# Mutating a minibinder against a bS18 acetyltransferase

The target is [ribosomal protein bS18]-alanine N-acetyltransferase from Porticoccaceae.

Target sequence: MTDTDLVTVTEIEQQVTPHPWNQKQFQQSLESSHHCWTLESDGEVIGYYLYSLVVGEAEILNIAVAPNHQGKGFGKQLLEHCLQQASQSAQMIFLEVRASNFPAIQLYLHSDFNQIGERRDYYRTAHGSEDALVMAKELGNAAEDYGWNQ

Starting binder sequence: ERLRFREREYDSELYEASQKLMKEFADEFKGEFANIPNMSDDEVKNLRDKFKEFMEKNKANEGNQEFLREMSRIFQQLIALRRYLKRKRQQ

All structures and binding changes here are computed predictions, unconfirmed by measurement.

## Trial 1: Gln77→Phe

Q: Gln77, in the binder's fourth helix, hydrogen-bonds to target Glu59 and rests against Phe94. Does Gln77→Phe undermine what the starting design does well?

A: No, it builds on it, with a large predicted gain, and the variant becomes the parent sequence. Phe77 contacts target Glu59, Phe94, Glu96 and Val134. Its ring probably buries enough nonpolar surface to outweigh the lost hydrogen bond.

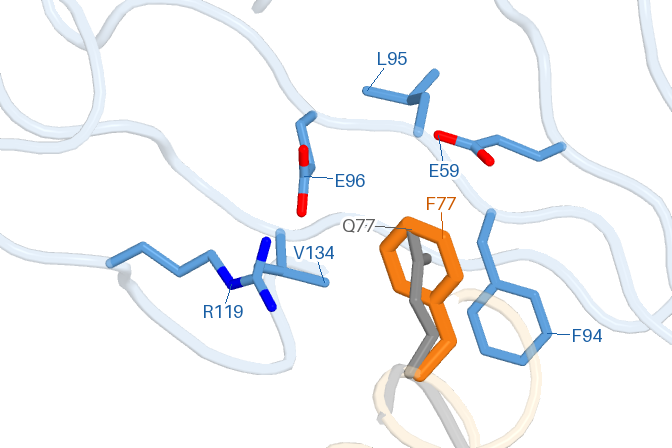
Gln77→Phe, with the old side chain gray, the new one orange, and target residues including Glu59, Phe94 and Val134 blue. These views use one predicted model apiece and draw its polar contacts as dashes; the text goes by what most predictions agree on, which may be fewer bonds.

## Trial 2: Leu3→Tyr + Asn38→Ala + Glu66→Arg + Phe77→Gly

Q: Binder Leu3 touches target Leu39, Ser41 and Phe74, while binder Asn38 has no lasting contact. In the fourth helix, Glu66 hydrogen-bonds to target His34 and Phe77 covers target Phe94. Does mutating all four tighten the hold?

A: Seemingly not; the predicted grip loosens greatly. Tyr3 reaches target Ile46 and Arg66 bonds to target Ser29, but Gly77 only grazes the surface. Losing the ring is a likely cause, though no mutation is isolated.

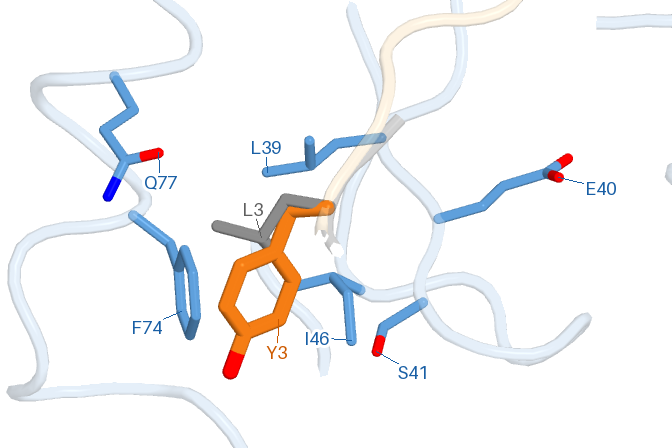
Leu3→Tyr beside target Leu39, Ser41, Ile46 and Phe74.

## Trial 3: Glu1→Leu

Q: Glu1, at the binder's tip, only brushes target Ser41 and Asp42. Is binding gained or reduced with Glu1→Leu?

A: Greatly reduced, in the prediction, and the binder can no longer be placed reliably. The faint contacts of Glu1 do not explain this.

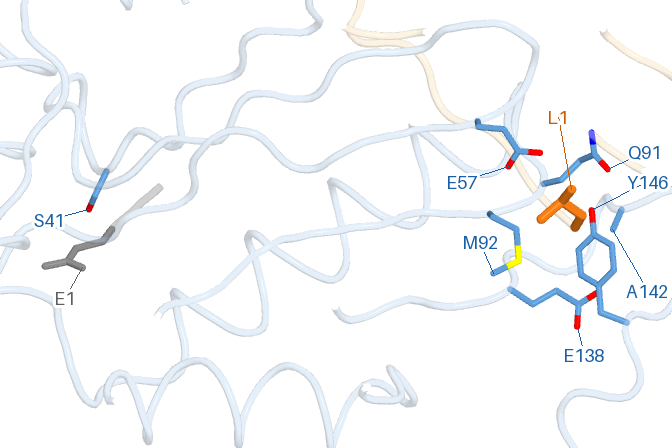
Glu1→Leu overlaid on the parent's pose, with target Ser41, Glu57 and Met92.

## Trial 4: Phe5→Asp + Ser18→Glu

Q: Phe5, on the binder's strand, nestles among target Trp37, Leu39, Tyr49, Leu78 and His81. Ser18, in its first helix, skims target Ser33. Does Phe5→Asp + Ser18→Glu undermine the parent sequence?

A: Yes, predicted binding falls sharply, and no dependable pose emerges. Putting a charge into a largely hydrophobic pocket is the likelier cause.

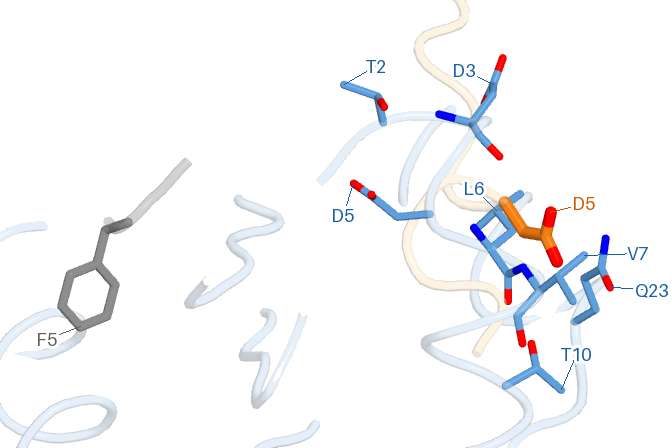
Phe5→Asp overlaid on the parent's pose, with target Asp3, Leu6 and Val7.

## Trial 5: Arg4→Lys

Q: Binder Arg4 pairs backbone to backbone with target Glu40. Does the Arg4→Lys variant hold on more tightly?

A: Seemingly not; its modelled grip loosens. Lys4 keeps both the backbone bond and the positive charge, so the contacts leave the decline unexplained.

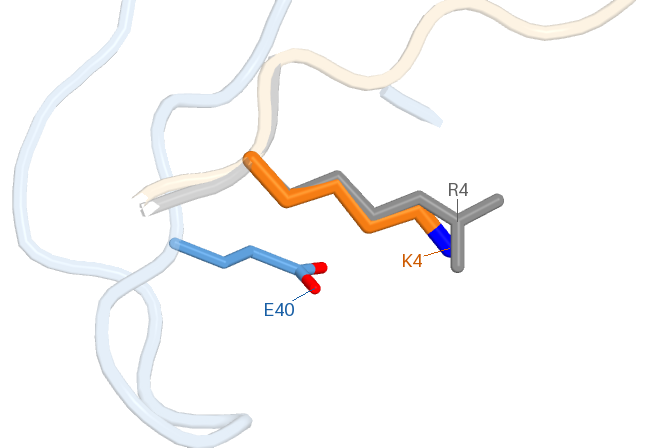
Arg4→Lys beside target Glu40.

## Trial 6: Leu3→Phe + Gln76→Asp

Q: Binder Leu3 lies against target Leu39, Ser41 and Phe74, and Gln76, in the fourth helix, just reaches target Arg119. Is binding gained or reduced with Leu3→Phe + Gln76→Asp?

A: Reduced, as computed. Asp76 forms a salt bridge with target Arg119, and Phe3 trades target Leu39 for Ile46. Binder Arg2 loses its backbone bonds to target Asp42, which may cost more than the salt bridge returns.

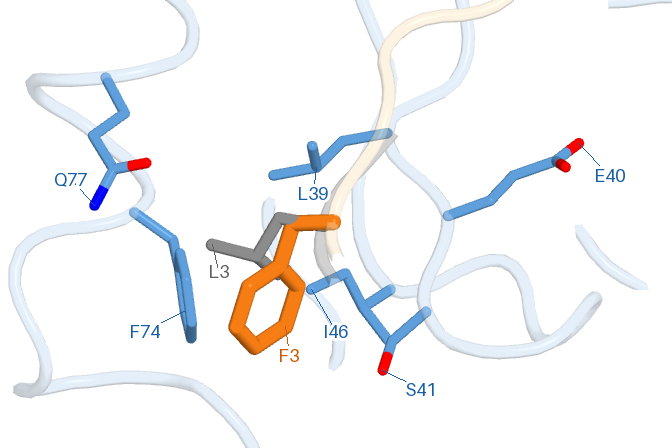
Leu3→Phe beside target Leu39, Ser41, Ile46 and Phe74.

## Trial 7: Phe5→Asp + Glu7→Ser

Q: Binder Phe5 fills the pocket beside target Trp37. Glu7, in the following loop, touches that tryptophan and hydrogen-bonds to target His35. Does Phe5→Asp + Glu7→Ser undermine this arrangement?

A: Yes, the predicted loss is large, and the binder's position becomes uncertain. Asp5, shared with trial 4, is again the main suspect.

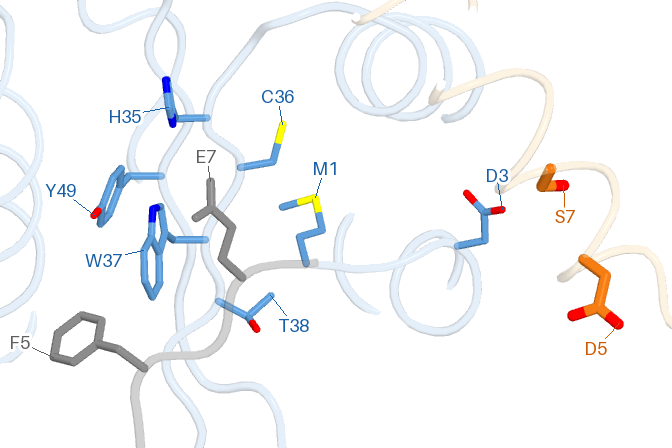
Phe5→Asp + Glu7→Ser overlaid on the parent's pose, with target His35, Trp37 and Tyr49.

## Trial 8: Arg87→Phe

Q: Arg87, late in the binder's fourth helix, grazes target Ile116. Does the Arg87→Phe variant hold on more tightly?

A: Seemingly not; its predicted grip stays similar, and the parent sequence is kept. Phe87 finds no stable partner, so it probably sits too far out to bury its ring.

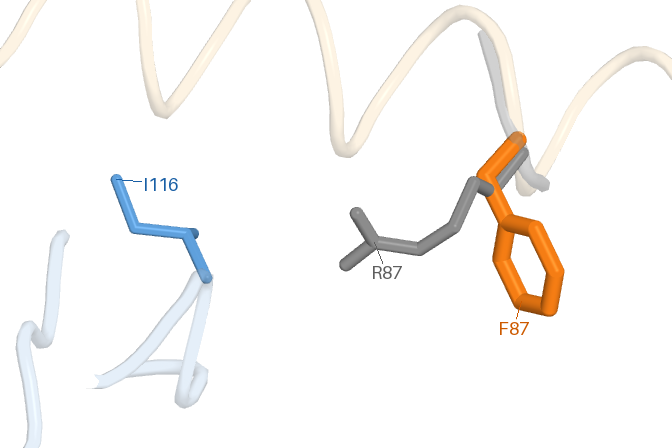
Arg87→Phe with target Ile116.

## Trial 9: Glu1→Val + Phe77→Val + Leu78→Gly + Ala80→Asn

Q: Binder Phe77 and Leu78 both press on target Phe94, while Glu1 brushes target Ser41 and Ala80 skims target Ile116. Is binding gained or reduced when all four change?

A: Reduced, by a wide predicted margin. Val77 touches target Met92 and Phe94 but not Val134, Gly78 loses contact, and Asn80 meets target Ile116. Thinner cover over Phe94 and a helix loosened by glycine are plausible causes, although replacing Glu1 may also contribute.

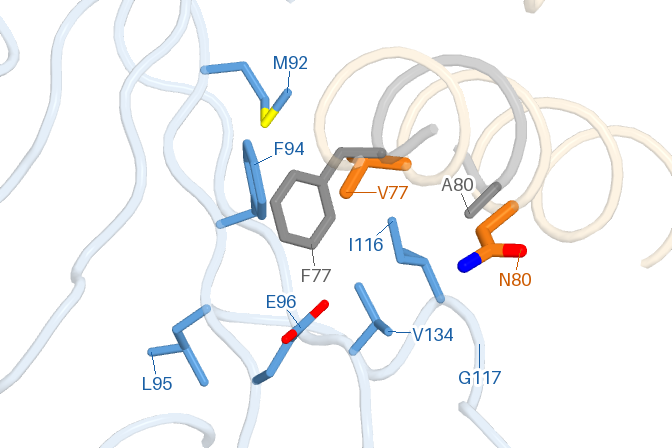
Phe77→Val + Ala80→Asn beside target Met92, Phe94, Ile116 and Val134.

## Trial 10: Glu7→Gln

Q: Binder Glu7 bonds to target His35 and leans on Trp37. Does Glu7→Gln undermine the parent sequence?

A: No, it keeps pace in the prediction, though it is not adopted. Gln7 retains the Trp37 contact without the His35 bond, suggesting that neither that bond nor the charge matters much.

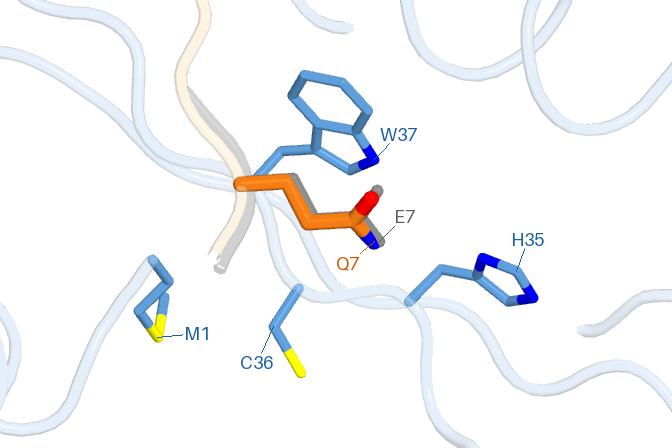
Glu7→Gln beside target His35, Cys36 and Trp37.

## Trial 11: Leu3→Phe + Arg6→Val

Q: On the binder's strand, Leu3 touches target Leu39, Ser41 and Phe74. Binder Arg6 pairs with the backbone of target Met1 and Thr38 and forms salt bridges to Asp5 and Glu40. Does Leu3→Phe + Arg6→Val tighten the hold?

A: Seemingly not; the computed grip is far looser. Val6 lacks those bonds and instead touches target Met1 and Leu30, while Phe3 moves into the pocket that held binder Phe5. The strand appears to slip out of register, perhaps because Arg6 no longer anchors it.

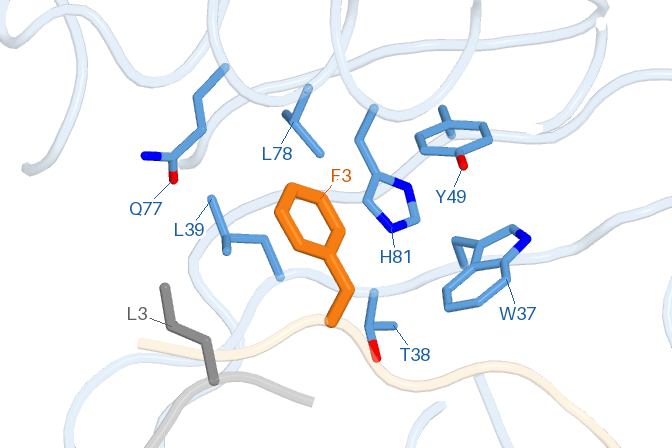
Leu3→Phe with the parent overlaid on the variant's pose, beside target Trp37, Leu39, Tyr49 and His81.

## Trial 12: Glu7→Ser + Ala80→Ile

Q: Binder Glu7 contacts target His35 and Trp37, and binder Ala80 scarcely reaches target Ile116. Is binding gained or reduced with Glu7→Ser + Ala80→Ile?

A: Gained, according to the prediction, and both mutations join the parent sequence. Ser7 hydrogen-bonds to the backbone of target Cys36 and stays against Trp37, while Ile80 spans target Ile116 and Val134. The new bond, the wider hydrophobic contact or both could be responsible.

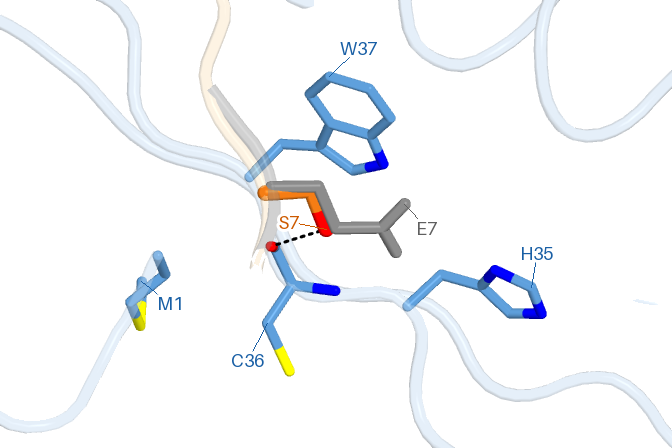
Glu7→Ser beside target His35, Cys36 and Trp37.

## Trial 13: Phe5→Asp

Q: Binder Phe5 now sits among target Trp37, Leu39, Leu78 and His81. Does Phe5→Asp alone undermine the parent sequence?

A: Yes, predicted binding drops steeply, with no trustworthy pose. This mutation could therefore account for trials 4 and 7. Aspartate is probably too small to fill the pocket and too costly to strip of water.

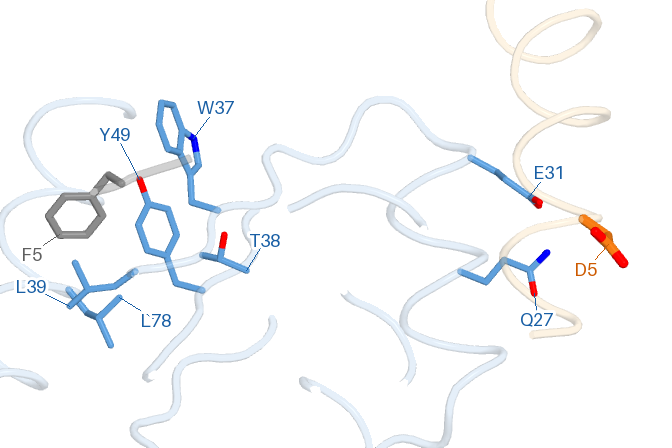
Phe5→Asp overlaid on the parent's pose, with target Trp37, Leu39, Tyr49 and Leu78.

## Trial 14: Ser18→Glu + Ile74→Met + Gln76→Asp + Leu81→Tyr

Q: Binder Ser18 now has no consistent contact. Along the fourth helix, Ile74 touches target Val54 and Glu57, Gln76 bonds to target Arg119, and Leu81 meets target Phe94, Ile116 and Trp148. Does mutating all four tighten the hold?

A: Seemingly yes; predicted binding improves, and all four are carried forward. Glu18 hydrogen-bonds to target Ser33, and Met74 stretches across target Val55, Glu57, Ala58 and Phe94. Tyr81 lies on target Met92, Phe94 and Ile116 and bonds to Glu138, whereas Asp76 hardly meets target Arg119. Fuller packing and new hydrogen bonds probably help, but the credit cannot be divided.

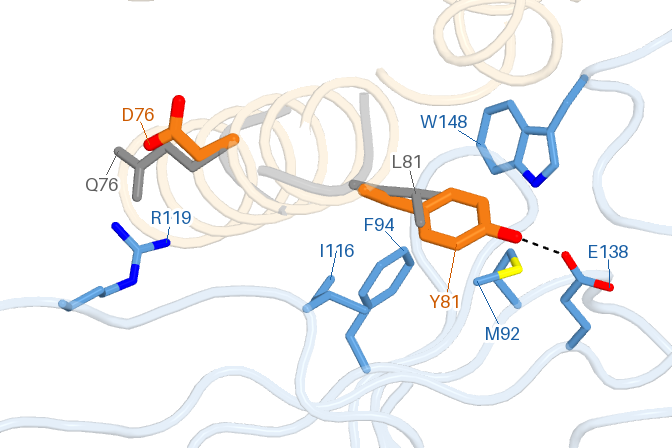
Leu81→Tyr + Gln76→Asp with target Met92, Phe94, Ile116, Arg119 and Glu138.

## Trial 15: Leu3→Phe

Q: Binder Leu3 still rests on target Leu39, Ser41 and Phe74. Is binding gained or reduced with Leu3→Phe alone?

A: Neither; predicted binding is about unchanged, and leucine stays. Phe3 swaps target Leu39 for Ile46, and binder Arg2 loses its backbone pairing with target Asp42. Similar changes accompany the decline in trial 6, so Asp76 or the different parent may matter more there.

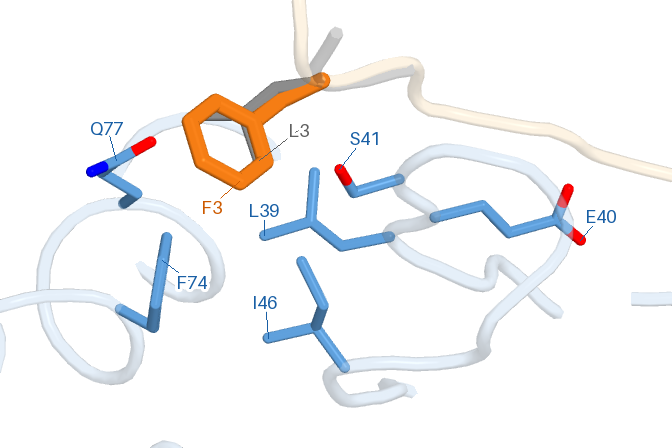
Leu3→Phe with target Leu39, Ser41, Ile46 and Phe74.

## What this target wants from a binder

The best design comes from trial 14 and is predicted to bind far better than the start. It carries Glu7→Ser + Ser18→Glu + Ile74→Met + Gln76→Asp + Gln77→Phe + Ala80→Ile + Leu81→Tyr.

Final binder sequence: ERLRFRSREYDSELYEAEQKLMKEFADEFKGEFANIPNMSDDEVKNLRDKFKEFMEKNKANEGNQEFLREMSRMFDFLIIYRRYLKRKRQQ

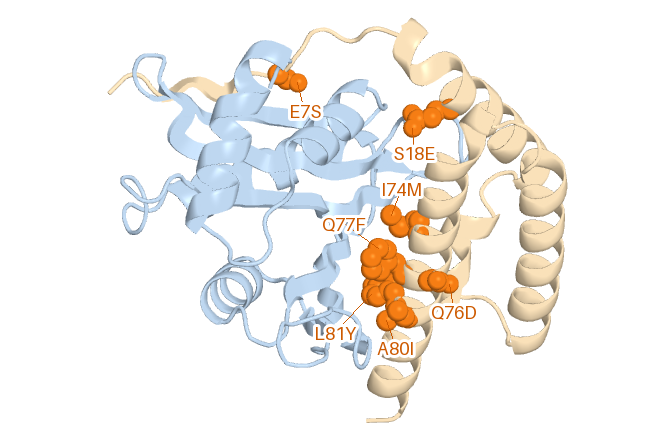
The final complex, with the target pale blue, the binder pale orange and the mutated side chains as orange spheres.

The predictions favor a binder strand paired with the target's backbone around Thr38 and Glu40. On that strand, Phe5 fills the pocket by target Trp37, and Arg6 bridges to target Asp5 and Glu40. Binder position 3 accepts leucine or phenylalanine in the final design, and position 7 needs no charge.

They also favor bulky, largely nonpolar side chains where the fourth helix crosses target Phe94, Ile116 and Val134. Binder Phe77 has the clearest support. Met74, Ile80 and Tyr81 extend that surface, and Ser7 and Glu18 add hydrogen bonds elsewhere, but each is favored only as part of a combination.

The predictions argue against aspartate at binder position 5, leucine at 1 and lysine at 4. Less directly, they disfavor replacing Arg6 or shrinking positions 77 and 78.